# Fitting a Nanobody to the Helical Face of a HEAT-Repeat Protein

The site posed a problem of mixed chemistry: a binder had to cover aromatic and aliphatic side chains while accommodating nearby charges, which are costly to bury without partners. The target was a lyase containing HEAT-repeat protein from Enterobacteriaceae, or possibly one domain of it, and the binder was a nanobody.

Target sequence: MIKSTNVRRATAFAISVINDKATIPLLINLLKDPNGDVRNWAAFAININKYDNSDIRDCFVEMLQDKNEEVRIEAIIGLSYRKDKRVLSVLCDELKKNTVYDDIIEAAGELGDKTLLPVLDTMLYKFDDNEIITSAIDKLKRS

Starting nanobody: DVQLQASGGGSVQAGGSLRLSCVASQNILDRYVMGWYRQVPGSQRERVALIYKGYTGYAGSVEGRFTISRDNAKNSIYLQMNNLKPEDSAVYYCRAWYLGDYWGQGTQVTVSS

This is the structural model for those sequences.
């Protein structure tokens, strides 16, 4: 493992440009890095290249409780794209907050779990016909 | 849905320059990974460059010659291509992905020796 934090962070981003499954073992190790920026960039690399296996999903589930907010958001997005319902309770809690990131609303649509429809319907009235919310609702109704 | 419109391709002599543009239909540059791919007939699309939250990355074959940039006010990304070589000839596609996955129509770049 590379010891310098700045080098590890740069390595994770550089790997995101390379779409090569041979990088997966390194990326999984970087998901466990003590530095939150390194974990975030490793998760980003996995997500933009759409790598998927049970180890990745299990790591993302643990990262739902990460102390770093960006890491938590990345994990929510990652599990939602992979249709992993273990994200459901965390995603629902995020959607109920007074301020909700657009990324979370889009993840709700990608997860495809219709039990999210009531909270999305409430948000639609609360936030004046937000197009991102409407799009998520439409995705869920079609799934 | 996000729609992407790529332009700026053309024919140029080796050693020349071209600037590609990609306009997004919505304000998405802060939320999406944006990038450029290229494809030669019979091959898979190759990632050329990407940009995300101020970070840029390049394929080794174009590093030092190509520069990706963005203009949030115009919902646009650009690819400045300098010192072009015949092997850079391809159809170039812009892509916005991560939260969705959207592709522009291609724009042809032809570099003659």
């Amino acid at each position: 493992m590379i010891k310098s934090t700045n080098v590890r962070r740069a390595t994770a981003f550089a790997i995101s440009v390379i779409n090569d499954k041979a990088t997966i073992p390194l990326l999984i190790n970087l998901l466990k890095d003590p530095n939150g920026d390194v974990r975030n960039w490793a998760a980003f690399a996995i997500n933009i290249n759409k790598y998927d296996n049970s180890d990745i999903r299990d790591c993302f589930v643990e990262m739902l409780q990460d102390k770093n907010e960006e890491v938590r958001i990345e994990a929510i997005i990652g599990l939602s794209y992979r249709k992993d319902k273990r994200v459901l309770s965390v995603l629902c809690d995020e959607l109920k907050k007074n301020t909700v990131y657009d990324d979370i609303i889009e993840a709700a649509g990608e997860l495809g779990d219709k039990t999210l429809l009531p909270v999305l319907d409430t948000m639609l009235y609360k936030f004046d016909d937000n197009e991102i919310i409407t799009s998520a609702i439409d995705k869920l109704k079609r799934s | 849905d996000v729609q992407l419109q790529a332009s700026g391709g053309g024919s140029v002599q080796a050693g020349g320059s071209l600037r590609l543009s990609c306009v997004a239909s919505q304000n998405i540059l802060d939320r999406y990974v944006m990038g450029w791919y290229r494809q030669v007939p019979g091959s898979q699309r190759e990632r050329v460059a990407l940009i995300y939250k101020g970070y840029t990355g390049y394929a080794g074959s174009v590093e030092g010659r190509f520069t990706i940039s963005r203009d949030n006010a115009k919902n646009s990304i650009y690819l400045q291509m300098n010192n072009l070589k015949p092997e850079d000839s391809a159809v170039y596609y812009c892509r916005a992905w991560y939260l969705g996955d959207y592709w522009g129509q291609g724009t042809q770049v032809t570099v003659s020796s």

All structures and binding outcomes here were computer predictions, not measurements. Residues are numbered sequentially along each chain, without an antibody numbering scheme.

At the start, binder Val33 in CDR1 and Leu50, Tyr52 and Tyr55 in CDR2 covered a patch formed by target Phe13, Val17, Trp41 and Phe44. The binder's framework Arg47 hydrogen-bonded to target Asn49 and the Ser16 backbone, while CDR3 lay across target Ile48 and Ile77.

## Trial 1: T56I

T56I, within the binder's CDR2, had a roughly neutral influence on predicted binding. Threonine and isoleucine both only grazed target Phe13, and binder Leu50 lost its packing against that ring. The extra hydrocarbon apparently found little to cover, and the starting design remained the baseline.

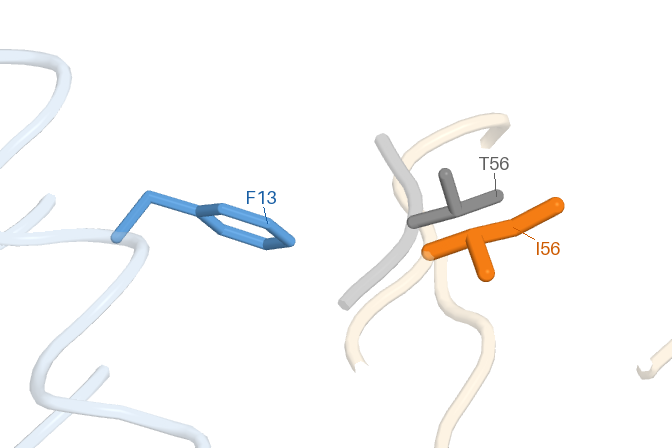
T56I beside target Phe13, with the old side chain gray, the new one orange and the target blue. Here and below, any dashes link polar atoms that lie close in one sampled model; some don't hold up in repeat predictions, and the text doesn't count them.

## Trial 2: Y98K and L99H

With Y98K and L99H in CDR3, predicted affinity increased. Binder Tyr98 had rested on target Phe44, Asn47, Ile48 and Ile77 and hydrogen-bonded to Glu74. In a shifted pose, the lysine formed salt bridges with target Glu70 and Glu74, hydrogen-bonded to Asn40 and lay against Trp41 and Phe44. Binder Leu99 had touched target Ile77 and Glu106; the histidine instead met target Ile73 and Tyr101, hydrogen-bonding to Glu70 and, through its backbone, Asp103.

Binder Arg31 lost its salt bridge to target Glu106, but binder Arg95 escaped the like charge of target Lys50. Better pairing with the target's acids probably helped, though neither change was tested alone. Both entered the baseline.

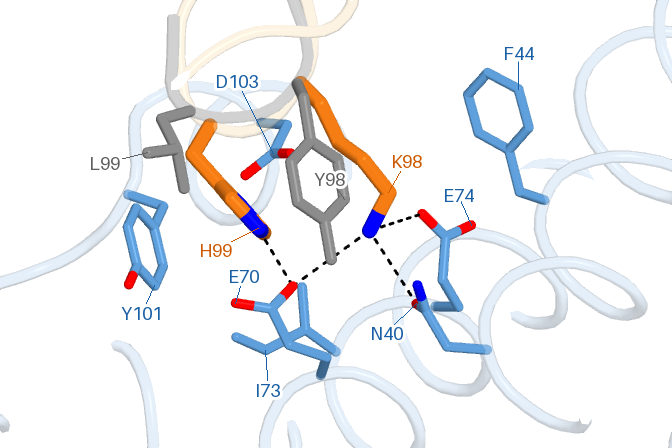
Y98K and L99H near target Glu70, Glu74 and Asp103, with the old binder laid onto the new pose.

## Trial 3: R31D and Y55F

The effect of R31D and Y55F, judged against the baseline, was a reduction in predicted binding. Binder position 31 in CDR1 now made no steady contact, whichever residue it held. Binder Phe55 kept the tyrosine's packing on target Arg9, Ala10 and Phe13 but, lacking the hydroxyl, lost the hydrogen bond to Arg9. That loss plausibly contributed, and neither change was kept.

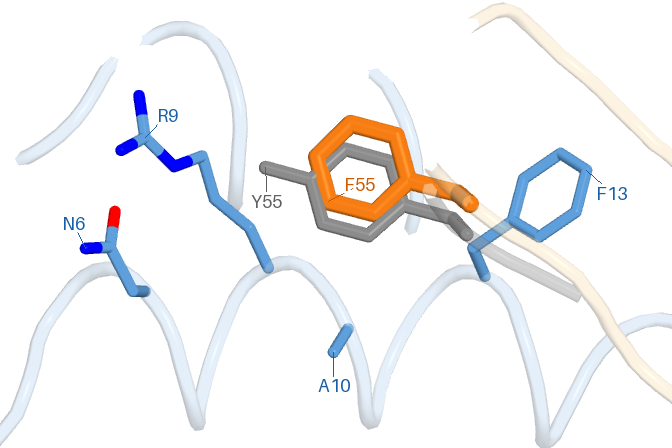
Y55F beside target Asn6, Arg9, Ala10 and Phe13.

## Trial 4: G57F

G57F in CDR2 strongly disfavored modelled binding. Binder Gly57 had lightly brushed target Phe13, Ala14 and Val17, whereas the variant could not be placed reliably on the target. A ring may not have fitted so near the helix, or the binder's backbone may have needed glycine's flexibility. Glycine stayed.

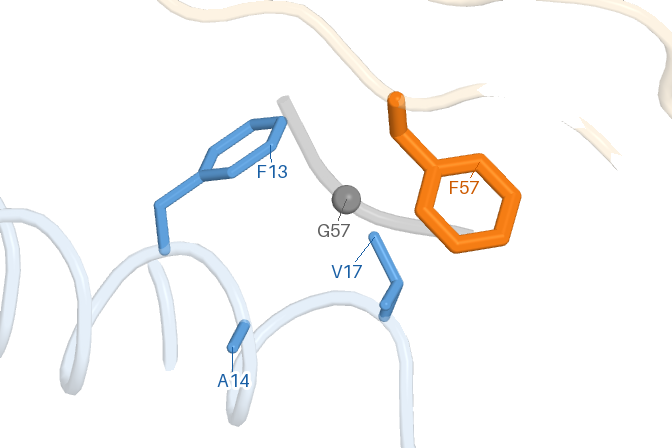
G57F beside target Phe13, Ala14 and Val17.

## Trial 5: G57W and G100R

After G57W and G100R, expected affinity fell sharply. Binder Trp57 only skimmed target Phe13 and Val17, adding little to glycine's contacts. In CDR3, where Gly100 had no steady partner, Arg100 formed salt bridges with target Glu106 and Glu110 but approached the positive Lys139. The pose shifted, and binder Val33 lost target Phe13 and Trp41. The new salt bridges apparently could not offset the disturbed fit, and both changes were dropped.

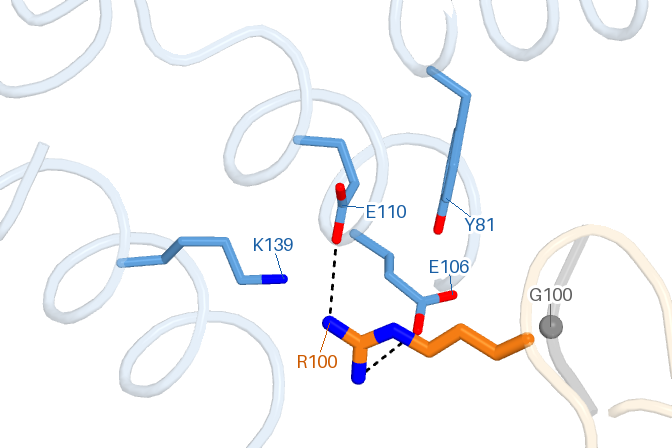
G100R near target Glu106, Glu110 and Lys139, with the old binder laid onto the new pose.

## Trial 6: R31E and Y55E

For R31E and Y55E, the computed effect on binding was an improvement. Binder position 31 still had no steady partner. Binder Glu55 replaced tyrosine's hydrogen bond to target Arg9 with a salt bridge and still lay against Ala10 and Phe13. Charge pairing beside the hydrophobic patch was a likely explanation, although a longer-range contribution from binder Glu31 could not be excluded. Both changes were carried forward.

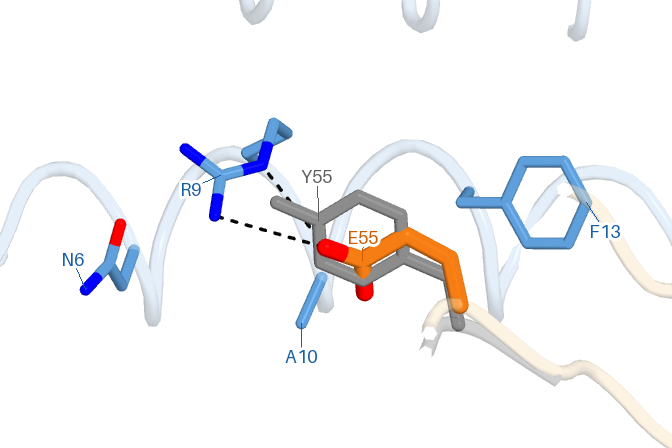
Y55E beside target Asn6, Arg9, Ala10 and Phe13.

## Trial 7: V33D and T56V

V33D in CDR1 and T56V in CDR2 weighed heavily against predicted binding. Binder Val33 had nestled among target Phe13, Trp41 and Phe44, while binder Thr56 had hardly touched the target. No dependable pose emerged for the variant. Burying a carboxylate among aromatic rings was the likelier problem, since it would shed water without gaining a countercharge. The baseline stood.

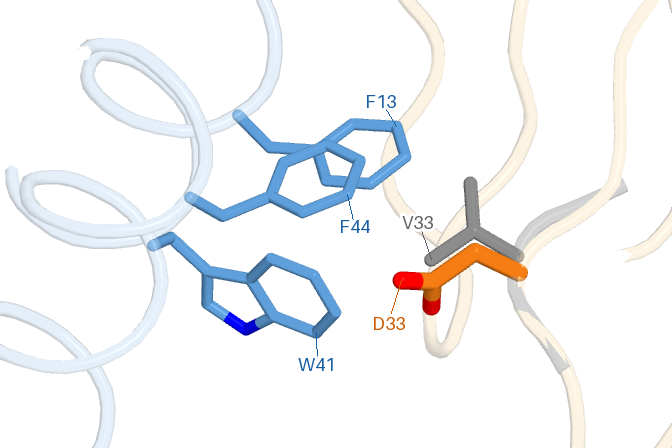
V33D among target Phe13, Trp41 and Phe44, with the variant laid onto the earlier pose.

## Trial 8: E55V and G100H

With E55V and G100H, predicted affinity dropped steeply, and the pose became uncertain. Valine could not reproduce binder Glu55's salt bridge to target Arg9, and histidine added bulk where binder Gly100 had just reached target Asp102 and Asp103. Either change could have been responsible, and neither was retained.

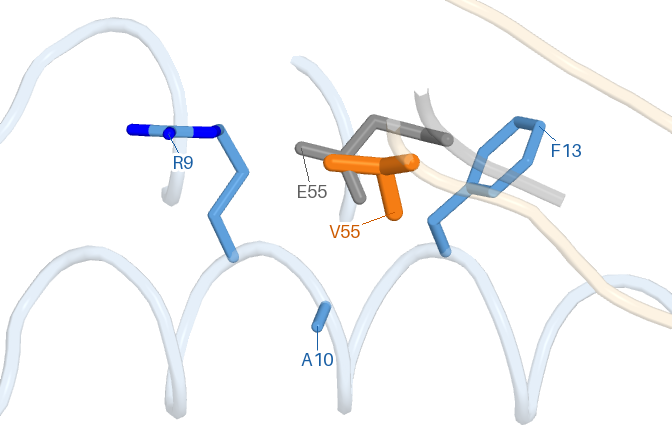
E55V beside target Arg9, Ala10 and Phe13.

## Trial 9: G57Y and W97L

The effect of G57Y with W97L was a large reduction in modelled binding, with no trustworthy pose. Binder Trp97 in CDR3 had covered target Phe44 and Ile48, and binder Gly57 had bordered target Phe13, Ala14 and Val17. Since a ring at position 57 had sufficed for a similar loss in trial 4, the result said little about leucine. Both changes were discarded.

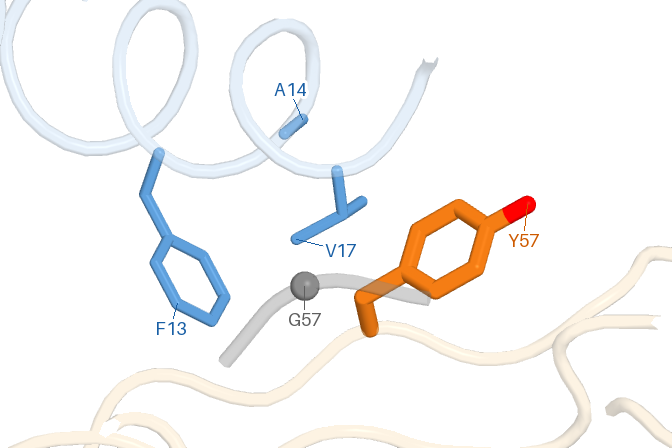
G57Y beside target Phe13, Ala14 and Val17.

## Trial 10: E55D and H99N

E55D and H99N strongly disfavored predicted binding and left the binder without a reliable placement. Aspartate kept the charge of binder Glu55 but may have been too short to reach target Arg9. Asparagine remained polar but may have missed binder His99's hydrogen bonds to target Glu70 and Asp103, or its packing on Ile73 and Tyr101. Similar chemistry did not guarantee similar geometry, and the baseline was unchanged.

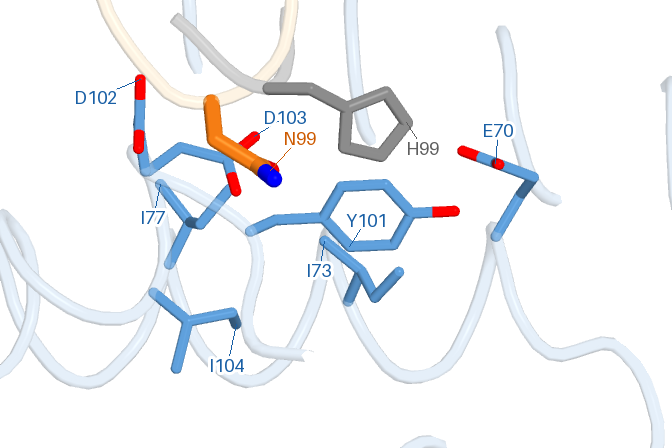
H99N near target Glu70, Ile73, Tyr101 and Asp103, with the variant laid onto the earlier pose.

## Trial 11: K98Y and H99W

Following K98Y and H99W, expected affinity decreased greatly. Binder Tyr98 hydrogen-bonded to target Glu74 but lacked lysine's salt bridges to Glu70 and Glu74. Binder Trp99 gave up histidine's bond to target Glu70, spreading over Ile77 and Ala107 and bonding to Asp103 and Glu106. The shifted pose drew binder Val33 off target Phe13 and Trp41 and put binder Glu31 near the like-charged target Asp102. Broad aromatic contact seemed a poor substitute for matched charges, so lysine and histidine stayed.

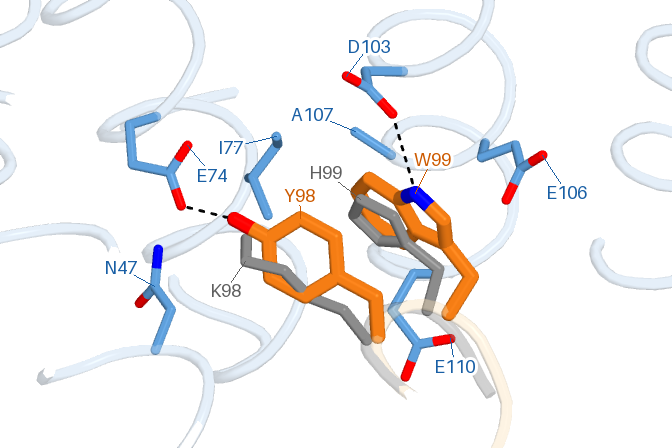
K98Y and H99W near target Glu74, Ile77, Asp103 and Glu106, with the old binder laid onto the new pose.

## Trial 12: V33M and Y52D

Against the baseline, V33M and Y52D brought a large reduction in computed binding, and no convincing pose was found. Binder Val33 and Tyr52 had both pressed against target Phe13 and Trp41. Methionine may have crowded this patch, while aspartate exchanged an aromatic partner for a charge. Their effects could not be separated, and neither was kept.

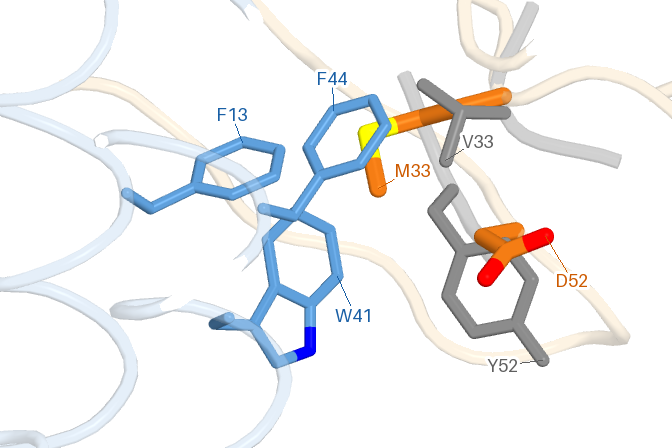
V33M and Y52D beside target Phe13, Trp41 and Phe44.

## Trial 13: W97V

W97V in CDR3 strongly favored predicted binding. Valine kept tryptophan's contact with target Phe44 but gave up Ile48. Binder Arg47 regained a hydrogen bond to the backbone of target Ser16, while binder His99 lost its packing on target Ile73. A smaller side chain may have let the binder settle more comfortably, although the contacts alone did not explain so large a gain. Val97 joined the baseline.

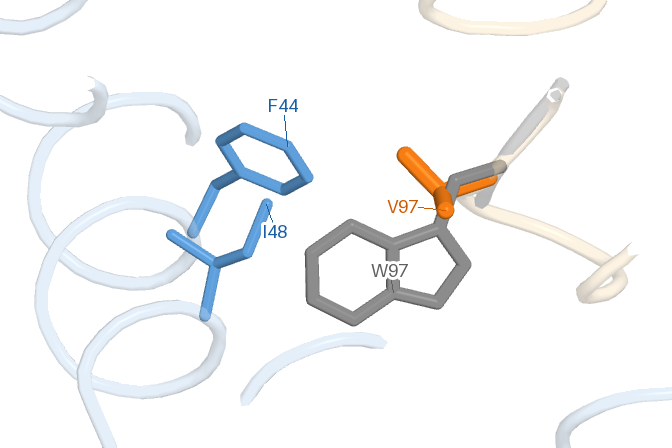
W97V beside target Phe44 and Ile48.

## Trial 14: L50Y and G57Y

With L50Y and G57Y in CDR2, modelled affinity fell far below the baseline, and the pose was unresolved. Binder Leu50 had fitted against target Phe13, Val17 and Phe44, where tyrosine may have been too large. However, the ring replacing binder Gly57 could have accounted for the loss by itself. Neither change was adopted.

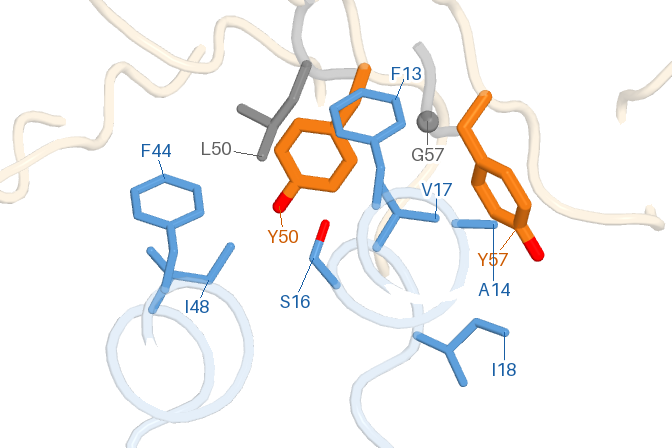
L50Y and G57Y near target Phe13, Ala14, Val17 and Phe44.

## Trial 15: T56I

The predicted effect of T56I, judged against this later baseline, was again about neutral. Both side chains made only glancing contact with target Phe13 and Ala14, and binder Glu55 lost its packing on target Ala10. Position 56 appeared peripheral, and threonine stayed.

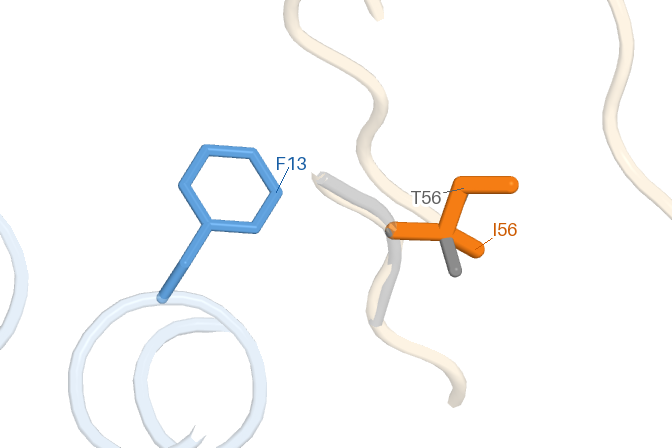
T56I beside target Phe13.

## The final design and what the target favored

The best design came from trial 13. It carried R31E, Y55E, W97V, Y98K and L99H and was predicted to bind far better than the start, with a confidently modelled interface.

Final nanobody: DVQLQASGGGSVQAGGSLRLSCVASQNILDEYVMGWYRQVPGSQRERVALIYKGETGYAGSVEGRFTISRDNAKNSIYLQMNNLKPEDSAVYYCRAVKHGDYWGQGTQVTVSS

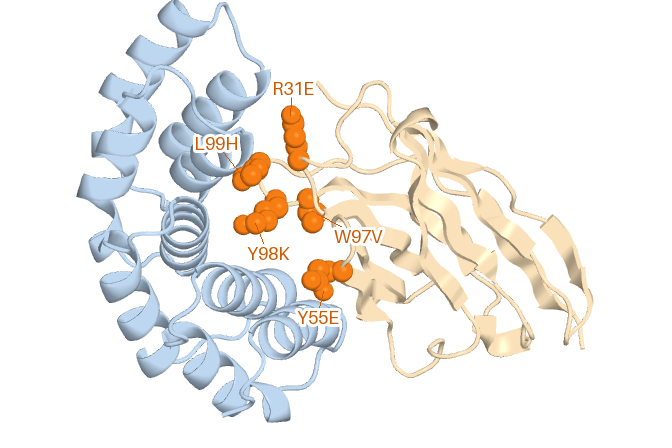
The final complex, with the target pale blue, the binder pale orange and side chains differing from the start as orange spheres.

The predictions favored a hydrophobic center, with binder Val33, Leu50 and Tyr52 covering the target's Phe13, Trp41 and Phe44 patch, and a compact Val97 in place of tryptophan. Around it, they favored polar groups with suitable charge and reach: binder Glu55 for target Arg9, binder Lys98 for target Glu70 and Glu74, and binder His99 for target Glu70 and the backbone at Asp102 and Asp103. Binder Arg47 and Tyr102 supplied further hydrogen bonds but were never varied.

The predictions disfavored aromatic bulk in place of binder Gly57. On the less direct evidence of paired changes, they also argued against acids facing the aromatic patch, large aromatics at binder positions 98 and 99, and shortening or removing the polar groups at binder positions 55 and 99.